A tyrosine on a loop, beside strands that carry more aromatic rings and several lysines, marks the binding site on this bacterial DUF4160 domain-containing protein.

Target sequence: MPTLLIQEGFKFFFYANEHEPKHIHVMKGGNFAKIELATLRVINNYMKPKEINQVISIIELHKNEFERKWDEYFSHR

Starting design, a helical minibinder of 73 residues: GEEEQEEEDEESLEALLIYVKEQAREDGVSALAVAREMRRIVMAADEDPGSPDSRKKARLFRKLLRRLEREEQ

In silico complex, binder last:
């Protein structure tokens, strides 16, 4: 269950070997980014400017769910 | 057409290669291992595998794996 959400063509997922701070990967087509969940800081950005703005908006709406799923996937490792 | 698509794929491949190598350094594993796991994650949950977007991702990861396999020679 590594894919958390598919919306507007964006696929949001966790990578298998993750560590704090909590973050999420997103990919659409050949574009991708990594975003810190608590701050919405973009750690790595290979998305177009309009796409990264859309991504941040989507993450903001689902932030609590993504953080809960992070704990579910990684807290018992 | 298809030739122009290959040029765009090359640009995306270069960016993805960098992204994967950075993740590999953070995790202390090979870039090839990261690429294989990331491909598995991204492709396994694909709700529309026949779409242009999905086919582009599949093509991109195939090229990525081929590049990384050569580099580990």
């Amino acid at each position: 269950m590594p894919t958390l959400l598919i919306q507007e063509g964006f696929k949001f997922f966790f990578y298998a070997n993750e560590h704090e701070p909590k973050h999420i990967h997103v990919m659409k087509g050949g574009n991708f980014a990594k975003i810190e969940l608590a701050t919405l800081r973009v750690i790595n950005n290979y998305m177009k400017p309009k796409e990264i703005n859309q991504v941040i908006s989507i993450i903001e709406l689902h932030k609590n769910e993504f953080e809960r799923k992070w704990d579910e996937y990684f807290s018992h490792r | 057409g298809e030739e122009e698509q290959e040029e765009e794929d090359e640009e995306s491949l270069e960016a993805l290669l960098i992204y994967v190598k950075e993740q590999a350094r953070e995790d202390g594993v090979s870039a090839l291992a990261v690429a294989r796991e990331m491909r598995r994650i991204v492709m396994a949950a694909d709700e529309d595998p026949g779409s242009p977007d999905s086919r582009k991702k599949a093509r991109l990861f195939r090229k990525l794996l081929r590049r990384l396999e050569r580099e580990e020679q």

Nothing here comes from an assay: structures and effects on binding alike are computed. Each mutant is made from, and compared with, the reference, meaning the best design so far.

The first mutant, M38E, replaces a methionine in binder helix 2 that lies against target F13 and Y15. In terms of predicted binding, it is a step backward from the starting design. The mutant cannot be placed reliably on the target, so its contacts are unknown, but burying a charge against aromatic rings is probably costly.

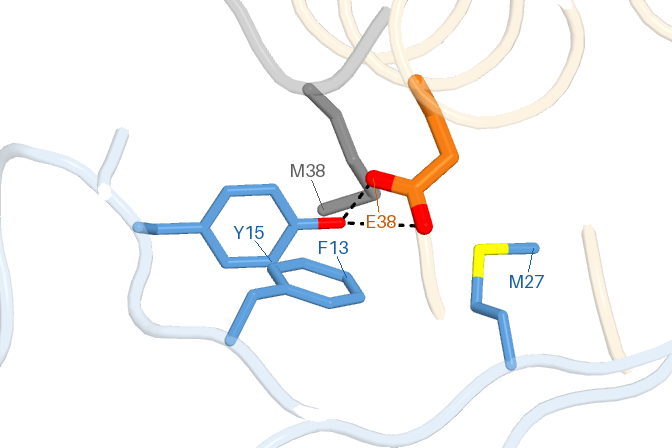
M38E near target F13, Y15 and M27, with the old side chain gray, the new one orange and target residues blue. Each close-up shows one of several predicted models, with close polar atoms joined by dashes; a bond that most other predictions lack is treated as absent in the text.

K57L removes a helix 3 lysine that touches target M27 and G29 and sits near the like charge of target K11. This mutant's predicted affinity stays about level with the reference. Leucine only grazes target M27, G29 and G30, and binder Y19 and V42 lose backbone hydrogen bonds, which may cancel any relief from repulsion. The lysine stays.

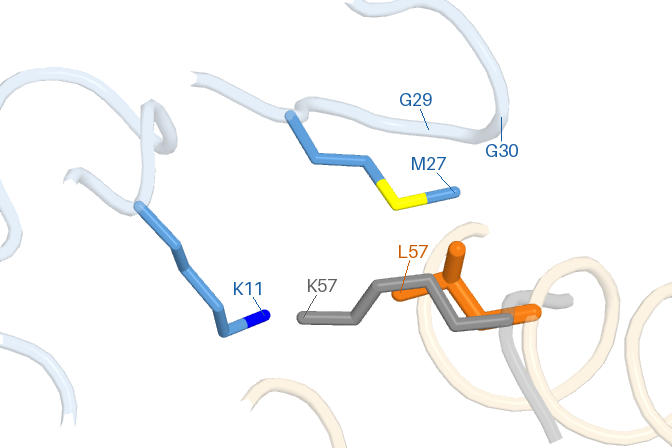
K57L with target K11, M27, G29 and G30.

V34S changes a helix 2 valine that rests on target Y15. Computed affinity following this substitution turns out much higher, and the mutant becomes the reference. Serine scarcely reaches Y15, and binder I41 loses contact with that ring. Less packing does not itself explain a gain, though a small polar side chain may accommodate the tyrosine more comfortably.

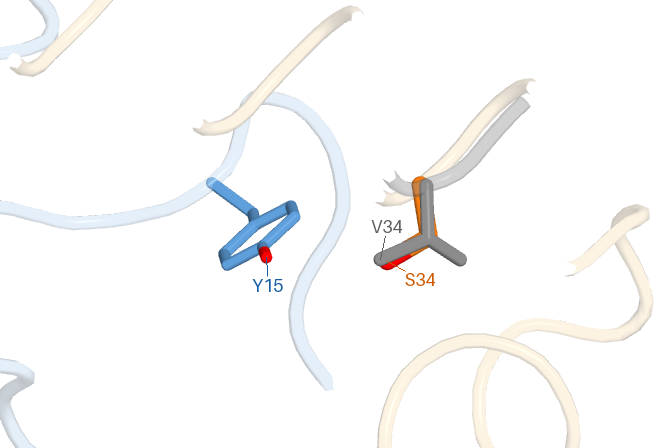
V34S beside target Y15.

L16P alters a helix 1 leucine lying against target F32. The expected effect on affinity is strongly detrimental. Proline still meets F32, but contacts shift elsewhere, with binder D53 and K56 leaving target G29 and G30. Lacking an amide hydrogen, proline probably distorts the helix.

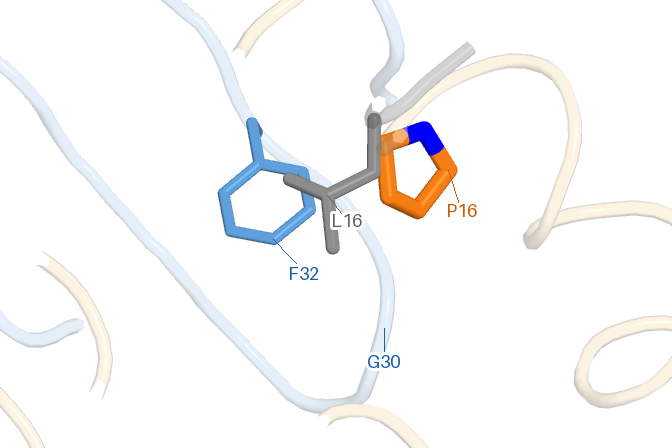
L16P with target G30 and F32.

S12F enlarges a helix 1 serine that brushes target G30 and F32. For modelled binding, it is a long step backward. The ring merely skims target G30, N31 and F32, while binder A15 comes off F32, suggesting that the bulk finds no pocket and disturbs its neighbor.

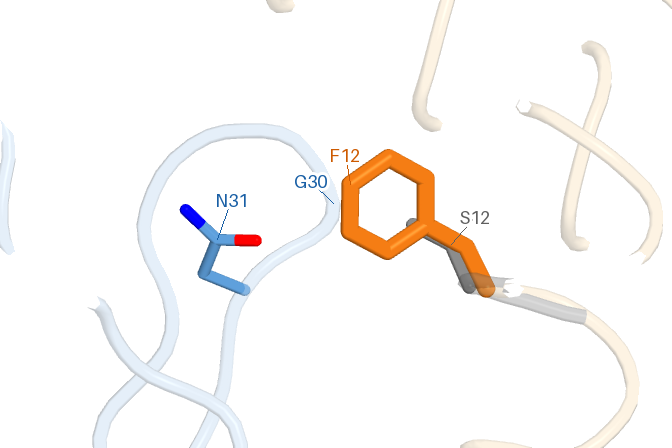
S12F near target G30 and N31.

L60H replaces a helix 3 leucine that covers target G30. The mutant's predicted affinity sinks far below the reference. Histidine hardly meets G30, and binder D53 and K56 lose their contacts with the same glycine loop. Glycine leaves the backbone exposed, and leucine may cover that surface better than a polar ring does.

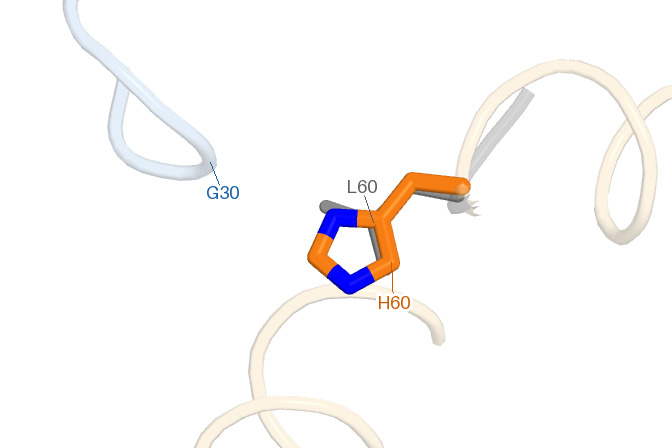
L60H beside target G30.

M38F returns to the binder methionine against target F13 and Y15. Computed affinity turns out much lower. Phenylalanine keeps both partners and adds target M27, and binder A45 reaches target K11, so the contacts do not explain the loss. A rigid ring may fit poorly where a flexible chain can adapt.

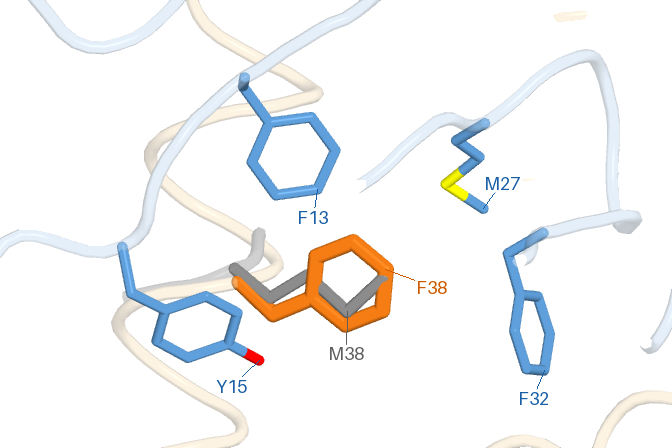
M38F among target F13, Y15, M27 and F32.

Y19M replaces a helix 1 tyrosine that nestles among target H25, F32, A33, K34, N44 and Y46, hydrogen bonding to H25 and the A33 backbone. The predicted effect on affinity is severely detrimental. Methionine retains only F32, and binder Q23 loses its hydrogen bond to target K34. This site appears to need both the ring and its hydroxyl.

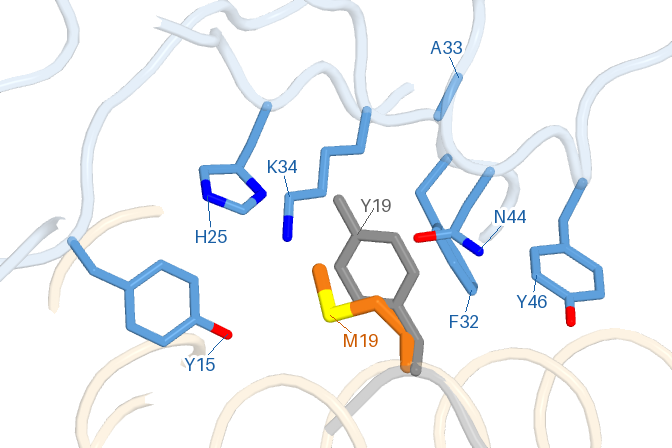
Y19M with target H25, F32, A33, K34, N44 and Y46.

I18M changes a helix 1 isoleucine in glancing contact with target Y46. In terms of predicted binding, it is a setback. Methionine touches Y46 just as lightly, while binder D53 and K56 slip off target G29 and G30. The local contacts offer no clear cause.

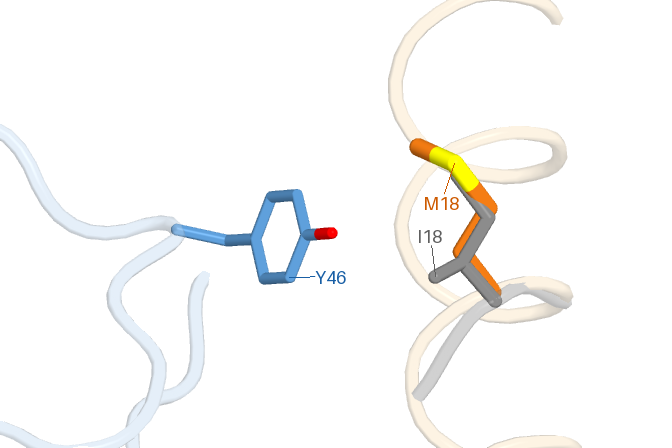
I18M beside target Y46.

D27F removes a helix 1 aspartate close to the like charge of target E18. The mutant's modelled affinity falls below the reference. Phenylalanine lies along target N17, E18 and H19, and the hydrogen bond from binder Q23 to target K34 disappears. Covering a polar loop with a hydrophobic ring may cost more than removing the repulsion saves.

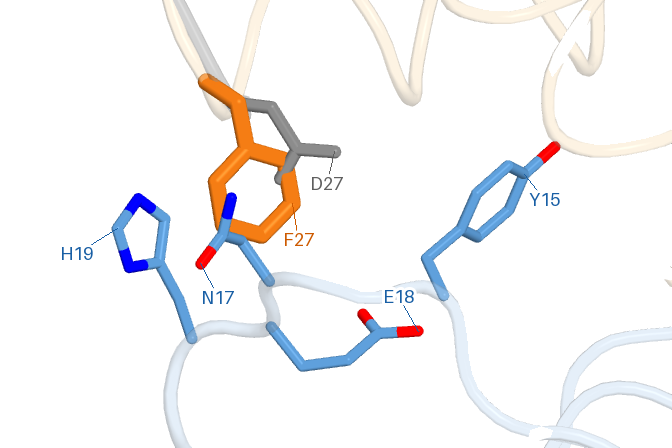
D27F with target Y15, N17, E18 and H19.

Y19I puts a branched side chain in place of the binder tyrosine that hydrogen bonds to target H25 and A33. Predicted affinity comes out far lower. Isoleucine touches target F32, N44 and Y46 but makes neither bond. As with methionine, hydrophobic contact alone seems a poor substitute.

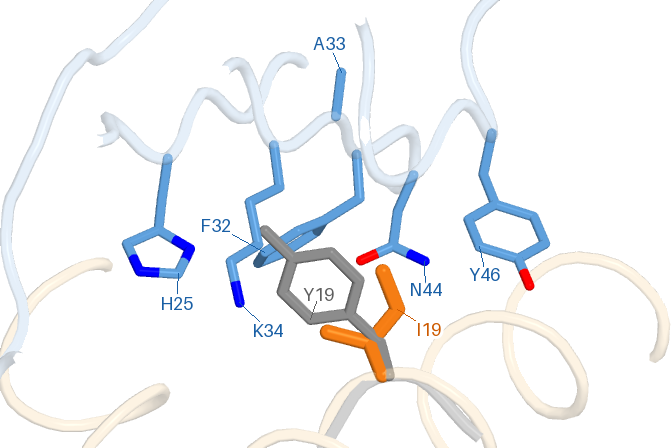
Y19I among target H25, F32, A33, K34, N44 and Y46.

E22Q neutralizes a helix 1 glutamate that hydrogen bonds to target N44. No real effect on affinity is expected, and the reference stands. Glutamine makes the same bond, so the charge appears dispensable.

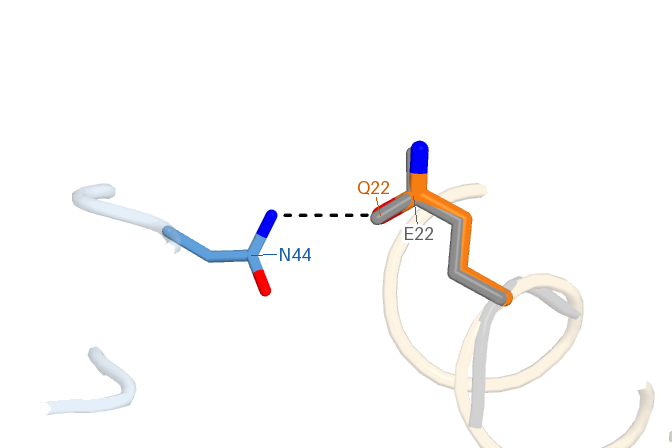
E22Q beside target N44.

S34R lengthens the binder serine introduced earlier, at the edge of target Y15. For computed binding, it is a step down. Arginine leans on Y15 and binder I41 regains that ring, while binder A15 and Y19 lose packing against target F32 and H25, respectively. Valine also presses on Y15 and trails serine, which supports the idea that this spot needs room.

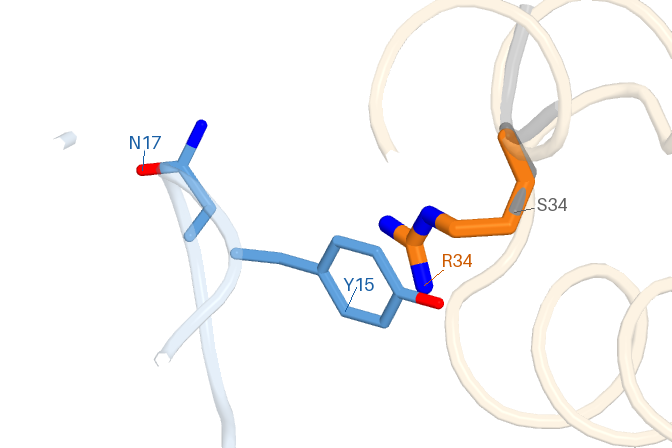
S34R near target Y15 and N17.

K57E reverses the charge of the binder lysine resting on target M27 and G29. The mutant's predicted affinity rises far above the reference, and the substitution is carried forward alongside V34S. Glutamate forms a salt bridge with target K11 and a hydrogen bond to the G29 backbone, while binder S12 bonds to the backbone of target G30. Since leucine brought no gain here in the starting design, the benefit probably comes from new polar contacts more than from losing the positive charge.

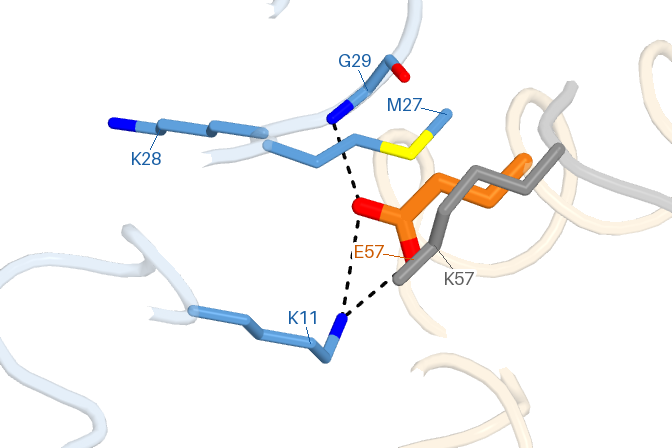
K57E with target K11, M27, K28 and G29.

E7A trims a helix 1 glutamate that has no lasting contact with the target. The expected effect on affinity is essentially none, so the glutamate stays. Alanine makes no steady contact either, as suits a position outside the interface.

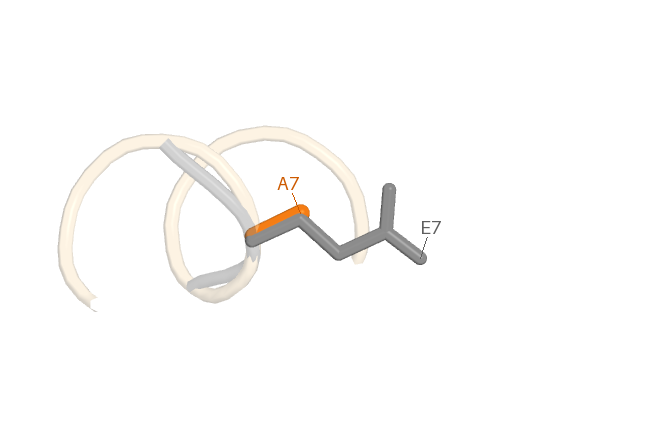
E7A, with no target residue close enough to draw.

L60V shortens the binder leucine over target G30. In terms of predicted binding, it loses ground to the reference. Valine has no stable hold on the target, and binder S12 and K56 also let go of G30, although contacts form with target M27 and K11. Taken with the histidine mutant, this suggests that the position needs both reach and a nonpolar tip.

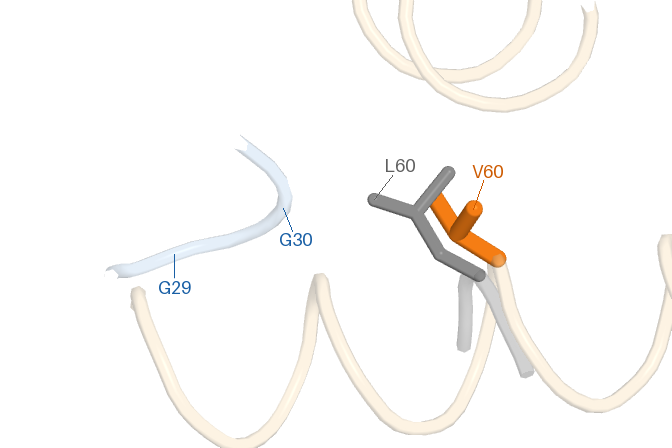
L60V near target G29 and G30.

The best design overall is V34S/K57E, predicted to bind far better than the start. In its modelled complex, binder S34 hydrogen bonds to target Y15, another possible reason for serine's advantage.

Final sequence: GEEEQEEEDEESLEALLIYVKEQAREDGVSALASAREMRRIVMAADEDPGSPDSRKEARLFRKLLRRLEREEQ

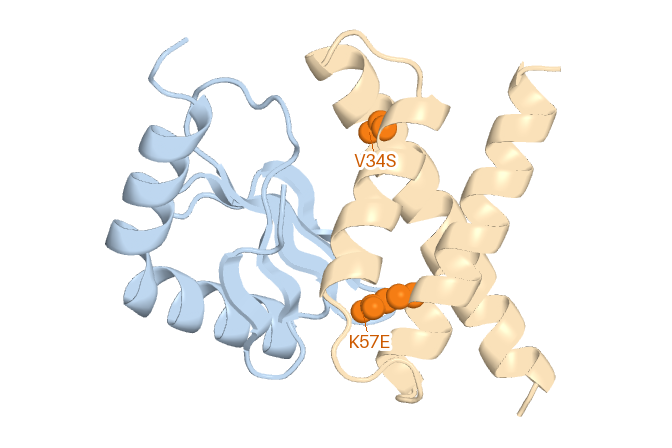
The whole final complex, with the target pale blue, the binder pale orange and the V34S/K57E side chains as orange spheres.

Against this target, the predictions favor a tyrosine at binder position 19, packed against the strands and hydrogen bonded to target H25 and A33, with leucine 16 nearby on target F32. On helix 2, they favor a flexible methionine at 38 against target F13 and Y15, and a small polar serine at 34. On helix 3, they favor glutamate at 57 to pair with target K11, and leucine at 60 to cover target G30. Binder position 22 accepts an acid or its amide, and position 7 tolerates alanine.

The predictions disfavor proline at binder position 16, bulky side chains at 12, 27 and 34, methionine at 18, an acid or an aromatic ring at 38, and a shorter or polar residue at 60. Added contact alone is a poor guide here: the modelled gains come from polar side chains whose size and charge suit their neighbors on the target.